# Side-chain recognition between a minibinder and an SRPBCC family protein

The target was an SRPBCC family protein from Actinomycetes.

Target sequence: MTRKLLVEVAGVVCAPVEQVWTAVLGDAPDHPMRTERGDHTVAYQGGWWYRGEWSVTPHAEGSTLLHRVYCVAGPYWAVALANKGFAGFGRRTRRSFAEGLAGIGERLGCATRLVQR

Starting minibinder: MKKIIYLIIIFVLINKINYLYMQKIYYNKRKEKGDSKMIAPPEEFMYEFDEIQKKNFEIFMKLLKKELKKELQ

Backbone model:
Amino acid sequence: MTRKLLVEVAGVVCAPVEQVWTAVLGDAPDHPMRTERGDHTVAYQGGWWYRGEWSVTPHAEGSTLLHRVYCVAGPYWAVALANKGFAGFGRRTRRSFAEGLAGIGERLGCATRLVQR
Amino acid sequence: MKKIIYLIIIFVLINKINYLYMQKIYYNKRKEKGDSKMIAPPEEFMYEFDEIQKKNFEIFMKLLKKELKKELQ
């Protein structure tokens, strides 16, 4: 099954990559979840369609935090029907990301901002 | 044919109801901890919601197949 990108959202955290990465790992789910880790990357995969990916990379002002949500199961029409009741999934994901980004800024004592993309 | 349309509507509605109910539960859970440590929709939330949607879809497909067999008789 080819992954279909549903949402992509990014922000800048004015802190070193290692501090931001530690904060991302601190927000890891409490449940057993299929988890794939790489170099400053983590993916969490549910039992059906959901795959959420997080990565932290260097930025001139500190770090870029990137979040991507994929659909990894078919058929896509069934996933779309299951999600029809909360139209604006992308908008809700971006809003939640903005809240989480601000939370990281508070915990680290640094500025954060969303990236327009 | 009318029953198939009702099954589709019920599938959409049950997923919406489950979503809203889970949002309420997760809001209360975050409130009890006294802080939000979530970066996006909680990965725990997405895991649990994804599992519920899967179960709803499996039931929906089972009932849909049963209704299609009746329509062919």
């Amino acid at each position: 099954m080819t992954r279909k990108l549903l949402v992509e959202v990014a922000g800048v955290v004015c802190a070193p990559v290692e501090q931001v990465w530690t904060a991302v790992l601190g927000d890891a789910p409490d449940h057993p979840m299929r988890t794939e880790r790489g170099d400053h990357t983590v993916a969490y995969q549910g039992g059906w369609w959901y795959r959420g990916e997080w990565s932290v990379t260097p930025h001139a002002e500190g770090s870029t935090l990137l979040h991507r949500v994929y659909c990894v199961a078919g058929p896509y029409w069934a996933v779309a029907l299951a999600n029809k009741g909360f139209a604006g999934f992308g908008r809700r994901t971006r809003r939640s990301f903005a809240e989480g980004l601000a939370g990281i800024g508070e915990r680290l004592g640094c500025a954060t901002r969303l990236v327009q993309r | 044919m009318k029953k198939i349309i009702y099954l589709i509507i019920i599938f959409v509605l049950i997923n919406k109801i489950n979503y809203l109910y889970m949002q309420k539960i997760y809001y209360n859970k975050r409130k009890e901890k006294g802080d939000s440590k979530m970066i996006a929709p909680p990965e725990e939330f997405m895991y649990e919601f994804d599992e519920i949607q899967k179960k709803n879809f499996e039931i929906f497909m089972k009932l849909l197949k049963k209704e299609l067999k009746k329509e062919l008789q």

All structures and effects described here came from computational prediction and may not reflect real binding.

## 1. Positions 39 and 41

The binder's second helix received lysine in place of Ile39 and asparagine in place of Pro41, which had rested against the target's Asp27 and Thr93, respectively. Carrying both mutations, the binder was predicted to bind better than the starting design and became the incumbent, the best design so far.

In a shifted pose, Lys39 formed a salt bridge with the target's Glu106, and Asn41 hydrogen-bonded to its Asp27 backbone. Either polar contact could have contributed.

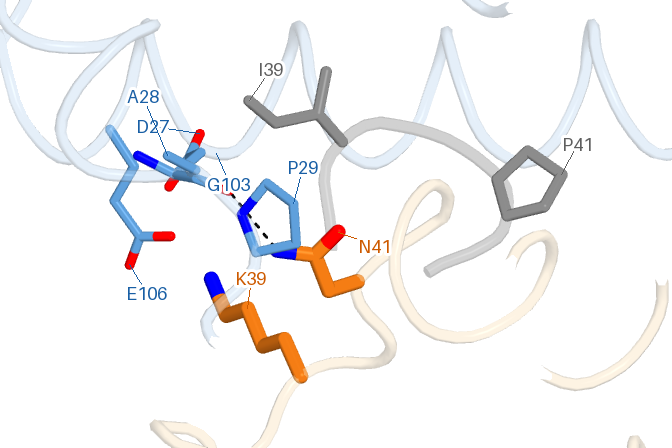
Lysine at 39 and asparagine at 41 near target Asp27 and Glu106, with the old binder laid onto the new pose (old side chains gray, new ones orange, target residues blue). Here and below, any dashes link polar atoms that lie close in one sampled model; the description keeps to bonds found in a majority of the models.

## 2. Positions 12 and 15

The first helix took aspartate in place of Val12 and methionine in place of Asn15, which had lain against the target's Leu81 and Ala82, respectively. Afterwards, the binder was expected to hold the target more loosely than the incumbent did, and both mutations were dropped.

Asp12 only grazed the target's Lys84, and Met15 scarcely reached Ala82. Lost packing on this nonpolar patch was a plausible cause.

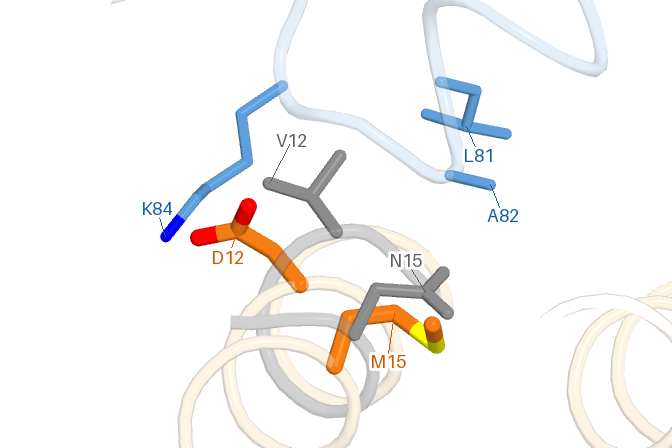
Aspartate at 12 and methionine at 15 near target Leu81, Ala82 and Lys84.

## 3. Position 53

Asparagine was put in place of Gln53, a second-helix residue that had packed against the target's Trp48, Trp49 and Ala82 and hydrogen-bonded to Trp49 and Asn83. The prediction placed this variant below the incumbent, and it was discarded.

Asn53 touched the target's Trp48 and Phe86 and kept the Trp49 bond, but lost the one to Asn83. Being a methylene shorter may have made it harder to reach both partners in this design.

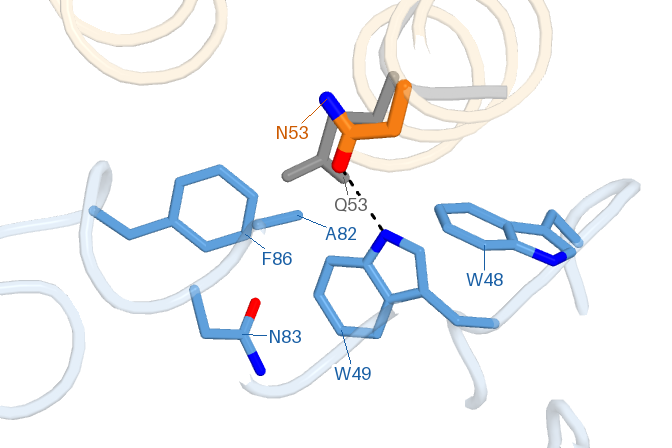
Asparagine at 53 among target Trp48, Trp49, Asn83 and Phe86.

## 4. Positions 43 and 48

The second helix received arginine in place of Glu43 and phenylalanine in place of Glu48. Glu43 had hydrogen-bonded to the target's Tyr50 and Trp54, and Glu48 to its His31. With these mutations, modelled binding was impaired relative to the incumbent, which remained.

Both new residues packed against the target, Arg43 at Asp27, Pro29, Tyr44 and Trp54 and Phe48 at His31, but the hydrogen bonds disappeared. Neither side chain can accept a hydrogen bond as a carboxylate does, which probably mattered.

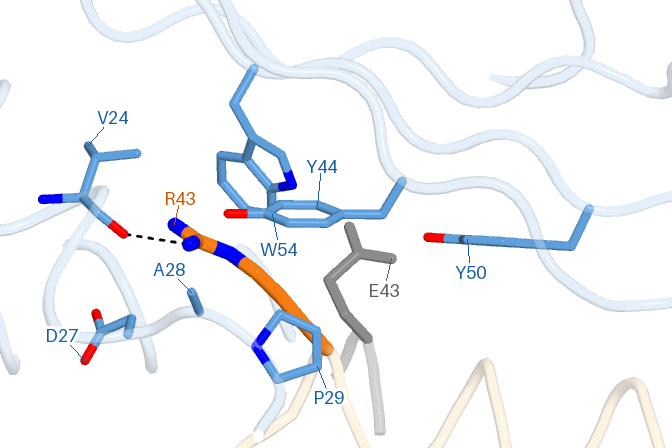
Arginine at 43 beside target Asp27, Pro29, Tyr44 and Trp54.

## 5. Positions 43 and 50

This step put tryptophan in place of both Glu43 and Asp50. Glu43 had bonded to the target's Tyr50 and Trp54, while Asp50, farther along the same helix, had bonded to the target's loop backbone from Gly47 to Tyr50. The binder's predicted hold was looser than the incumbent's, and neither mutation was kept.

The pose moved. Trp43 lay against the target's Trp54, Phe97 and Ile104, and Trp50 against its Trp49, Tyr50 and Phe89. Aromatic packing apparently could not make up for the lost carboxylate bonds.

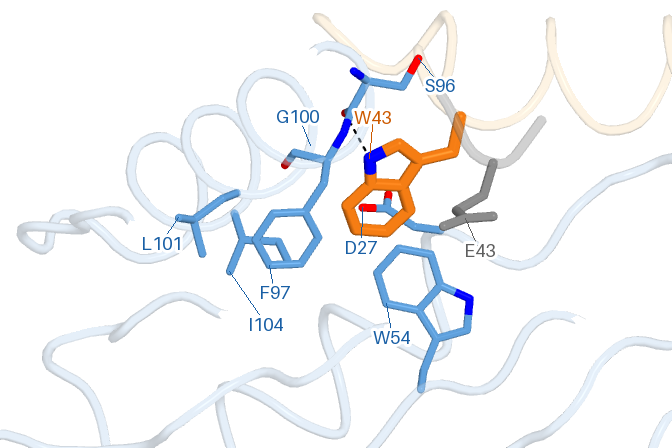
Tryptophan at 43 near target Trp54, Phe97 and Ile104, with the old binder laid onto the new pose.

## 6. Positions 12 and 53

The binder took alanine in place of Val12, which had touched the target's Leu81, and methionine in place of Gln53, which had bonded to its Trp49 and Asn83. Computation put the pair below the incumbent, and it was set aside.

Ala12 still touched Leu81, and Met53 settled among the target's Trp48, Trp49, Ala82 and Phe86 without hydrogen bonding. The missing amide, the smaller side chain at 12, or both could have been responsible.

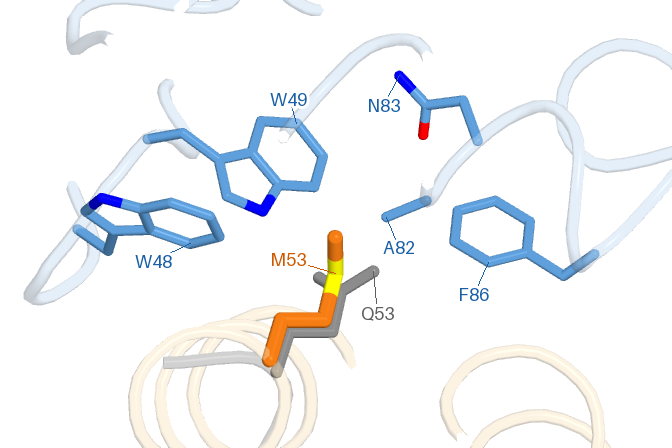
Methionine at 53 among target Trp48, Trp49, Ala82 and Phe86.

## 7. Position 42

Glutamine went in place of Pro42, early in the second helix, where proline had only brushed the target's Trp54 and Ser96. Carrying this mutation, the binder improved on the incumbent in predicted binding and succeeded it.

Gln42 packed against Trp54 and hydrogen-bonded to the target's Arg92, while the binder's Tyr19 gave up its own bond to that arginine. The longer, polar side chain probably reached partners unavailable to proline, although neighboring contacts also rearranged.

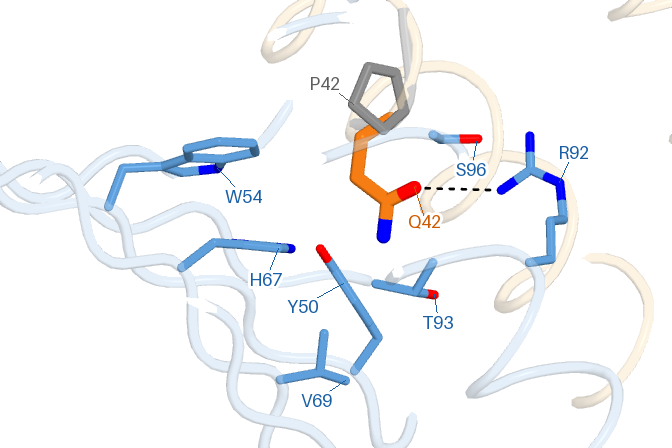
Glutamine at 42 near target Trp54, Arg92 and Ser96.

## 8. Position 11

The first helix received tyrosine in place of Phe11, which had lain against the target's Leu81 and Ala82. The binder was then expected to hold on about as tightly as the incumbent, which stayed.

Tyr11 kept that packing and added a hydrogen bond to the target's Ala78 backbone. The gain may have been offset elsewhere, since the binder's Gln53 lost contact with Ala82.

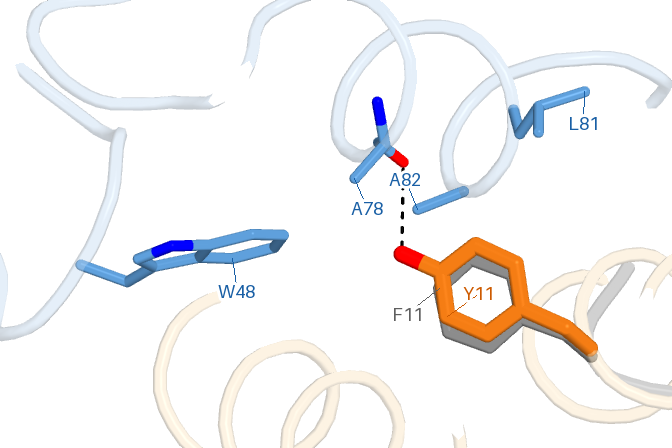
Tyrosine at 11 beside target Ala78, Leu81 and Ala82.

## 9. Positions 39 and 47

The mutations were isoleucine in place of Lys39 and tryptophan in place of Tyr47. By now Lys39 had come to hydrogen-bond with the target's Val24, Asp27 and Tyr44, while Tyr47 lay along its His31, Pro32 and Met33. The prediction placed the pair level with the incumbent, and it was not adopted.

Ile39 packed against the target's Val24, Asp27, Tyr44 and Trp54 without hydrogen bonds, and Trp47 retained His31 and Met33. The lysine's charge therefore seemed dispensable.

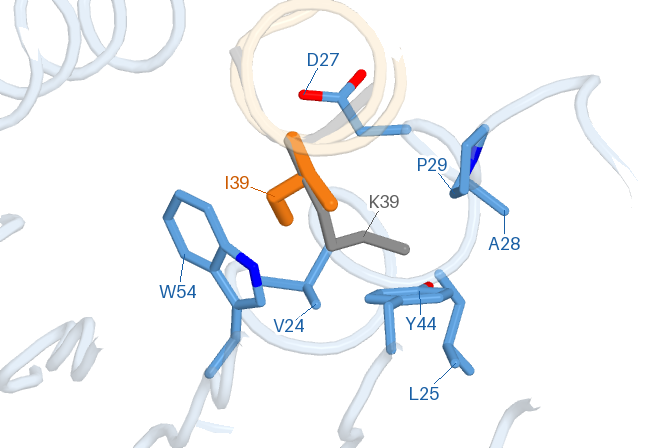
Isoleucine at 39 among target Val24, Asp27, Tyr44 and Trp54.

## 10. Positions 35 and 39

The binder received lysine in place of Asp35, a loop residue close to the target's like-charged Glu99, and phenylalanine in place of Lys39, the partner of its Val24, Asp27 and Tyr44. Modelled binding was essentially unchanged, and the incumbent stood.

Lys35 formed a salt bridge with the target's Glu106, and Phe39 entered a hydrophobic pocket lined by Trp54, Leu65, Phe97 and Ile104. The binder's Met38 lost contacts in that pocket, so one occupant may simply have replaced another.

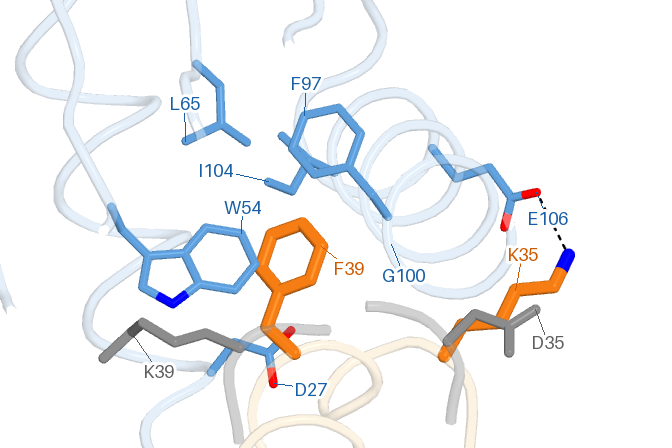
Phenylalanine at 39 and lysine at 35 near target Trp54, Leu65, Phe97 and Glu106.

## 11. Position 40

Serine was put in place of Ala40, which had met the target's Asp27 through packing and a backbone hydrogen bond. The predicted hold was about as tight as the incumbent's, and alanine stayed.

Ser40 added a side-chain bond to Asp27 and touched the target's Pro29. That bond perhaps did little more than replace bonds to water.

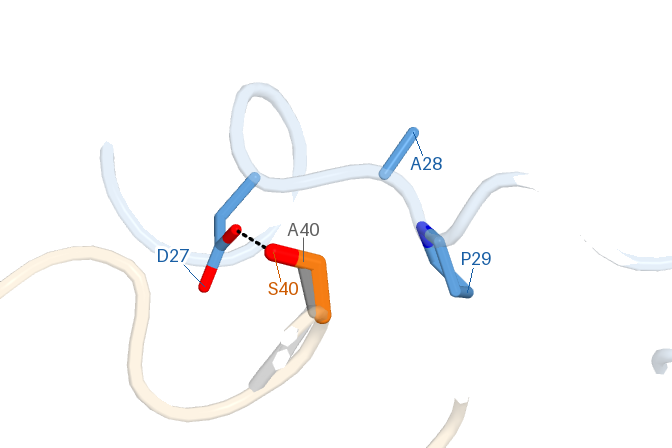
Serine at 40 beside target Asp27 and Pro29.

## 12. Position 30

The first helix took phenylalanine in place of Arg30, which had formed a salt bridge with the target's Glu99 and bonded to its Ser96 backbone. Computation put the variant level with the incumbent, which was retained.

Phe30 made only glancing contact with the target's Arg92. The arginine's interactions evidently added little, perhaps because they were exposed to solvent.

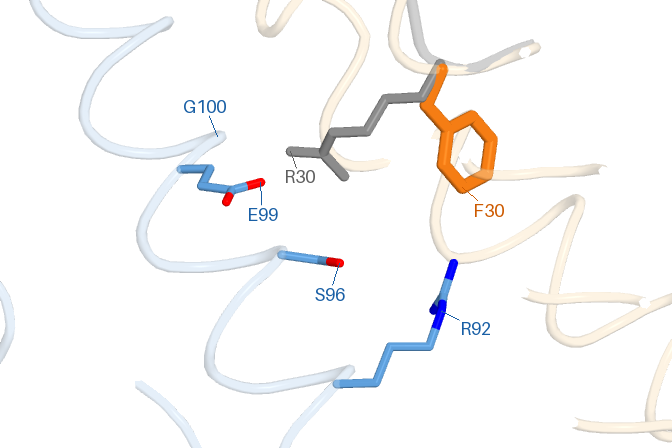
Phenylalanine at 30 near target Arg92, Ser96 and Glu99.

## 13. Positions 39 and 43

This step introduced tyrosine in place of Lys39, which had bonded to the target's Val24, Asp27 and Tyr44, and leucine in place of Glu43, which had bonded to its Tyr50 and Trp54. Carrying both, the binder was impaired in predicted binding, and the incumbent remained.

Tyr39 hydrogen-bonded to the Val24 backbone. Leu43 packed much as glutamate had but could form no side-chain hydrogen bonds. That loss, shared with steps 4 and 5, pointed to position 43, although it was never mutated alone.

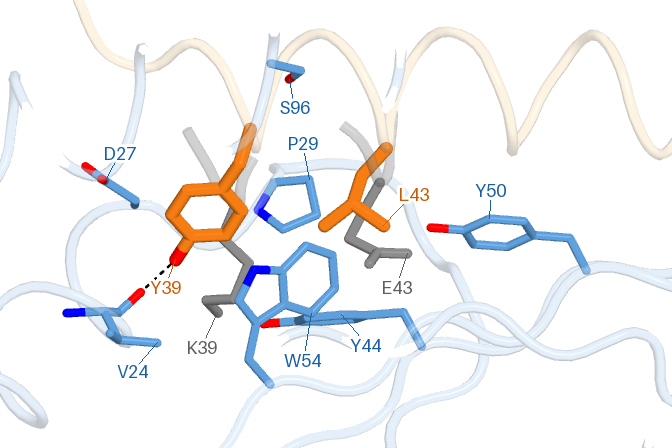
Tyrosine at 39 and leucine at 43 near target Val24, Tyr50 and Trp54.

## 14. Positions 11 and 39

The binder took tyrosine in place of Phe11, which had rested on the target's Leu81 and Ala82, and phenylalanine in place of Lys39, which had bonded to its Val24, Asp27 and Tyr44. It was then expected to hold on more tightly than the incumbent, and both mutations were carried forward.

Tyr11 bonded to the target's Ala78 backbone, while Phe39 occupied the pocket of Trp54, Leu65, Phe97 and Ile104. Tyr11 alone, and Phe39 paired with Lys35, had each been neutral in prediction. Modest gains may have added up here, but neither mutation could be credited separately.

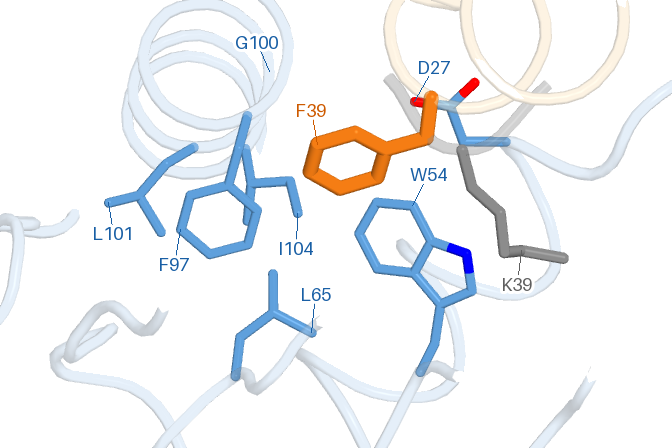
Phenylalanine at 39 among target Trp54, Leu65, Phe97 and Ile104.

## 15. Positions 16 and 49

The mutations were glutamate in place of Lys16, which had no stable target contact, and leucine in place of Phe49, which had only skimmed the target's Asn83. The prediction placed them level with the incumbent, and neither was kept.

Glu16 formed a salt bridge with the target's Lys84, while Leu49 remained peripheral. The binder's Gln42 lost hydrogen bonds to the target's Arg92 and Thr93, possibly cancelling any benefit.

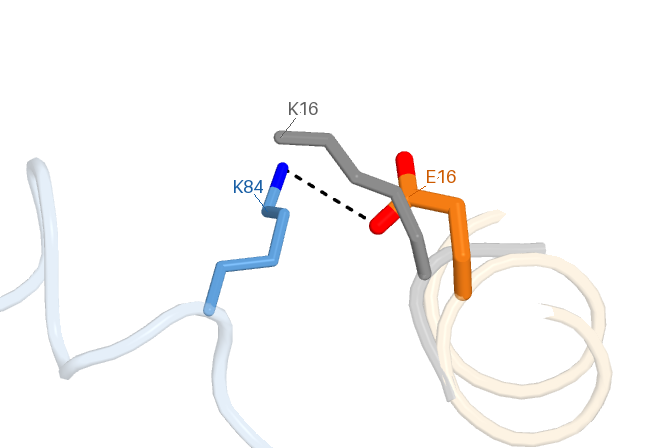
Glutamate at 16 beside target Lys84.

## 16. Positions 49 and 53

The second helix received leucine in place of Phe49, at the fringe of the target's Asn83, and asparagine in place of Gln53, which had bonded to its Trp49 and Asn83. Computed binding was about the same as the incumbent's, so the incumbent stayed.

Leu49 made little contact. Unlike in step 3, Asn53 bonded to both Trp49 and Asn83, suggesting that the shorter amide sufficed when its surroundings let it reach both.

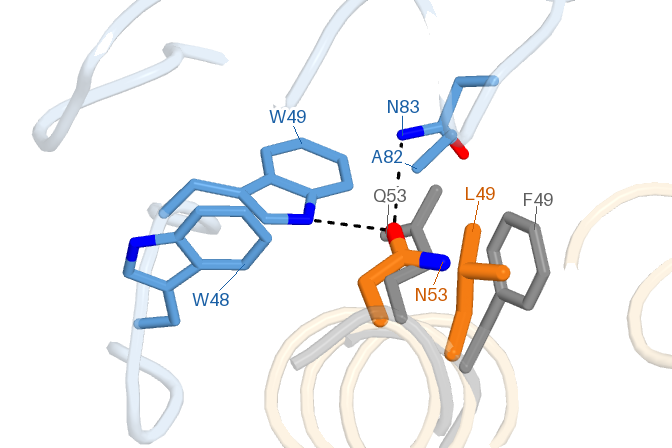
Asparagine at 53 and leucine at 49 near target Trp48, Trp49 and Asn83.

## 17. Position 46

Alanine went in place of Met46, which had packed against the target's Trp49, Tyr50 and Phe89 from the second helix. The binder was predicted to hold on about as tightly as the incumbent, and methionine was retained.

Ala46 lost Trp49 but still touched Tyr50 and Phe89, and the binder's Phe45 gained contact with Phe89. That neighbor may have compensated for the missing bulk.

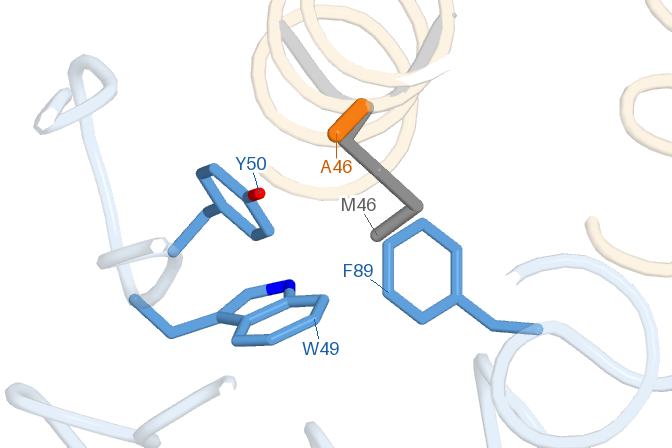
Alanine at 46 near target Trp49, Tyr50 and Phe89.

## 18. Positions 50 and 54

The binder took tyrosine in place of Asp50, which had bonded to the target's backbone from Gly47 to Tyr50, and tryptophan in place of Lys54, which had bonded to its Gly47 backbone and lain against Trp48. Computation put this variant far below the incumbent, and it was discarded.

No reliable pose emerged, so new contacts could not be assigned. Removing the loop's polar partners while crowding it with large rings was a likely cause.

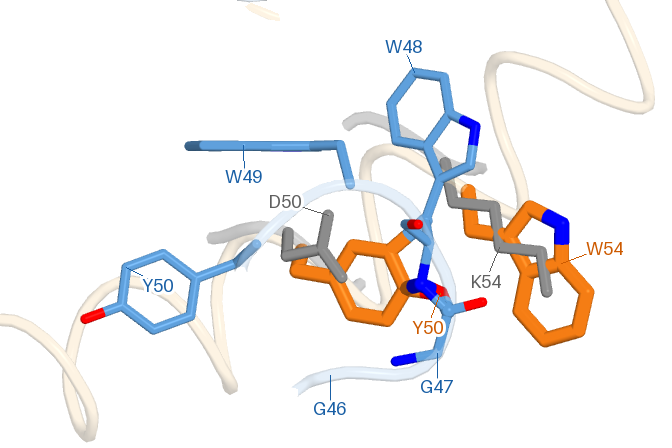
Tyrosine at 50 and tryptophan at 54 with the target loop from Gly46 to Tyr50.

## What the predictions favored

The best design came from step 14. Carrying Tyr11, Phe39, Asn41 and Gln42, it had a confidently modelled interface and was predicted to bind far better than the starting binder.

Best design: MKKIIYLIIIYVLINKINYLYMQKIYYNKRKEKGDSKMFANQEEFMYEFDEIQKKNFEIFMKLLKKELKKELQ

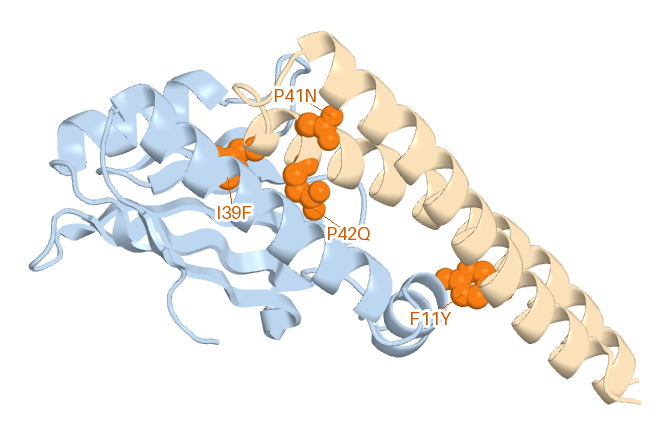
The whole final complex, with the target pale blue, the binder pale orange and side chains that differ from the start as orange spheres.

The predictions favored a polar core on the binder's second helix: Asp50 facing the target's Gly47–Tyr50 backbone with Lys54 alongside, Glu43 bonding to the target's Tyr50 and Trp54, and an amide at 53 reaching its Trp49 and Asn83. Evidence for the carboxylates and Lys54 came only from paired mutations. Glutamine at 42, facing the target's Arg92, was the one gain traceable to a single mutation; Asn41, which ended up bonded to the same arginine, had arrived in a pair.

Around this core, the predictions favored phenylalanine at 39 in the target's Trp54, Leu65 and Phe97 pocket together with tyrosine at 11, and the retention of Val12 and Asn15 against its Leu81 and Ala82. Binder positions 16, 30, 35, 40, 46, 47 and 49 tolerated the changes tried, and new peripheral salt bridges at 16 and 35 brought no evident gain. The main thing to avoid was trading the hydrogen-bonding groups at 43, 50 and 53 for hydrophobic bulk, even where the target's surface was rich in aromatic rings.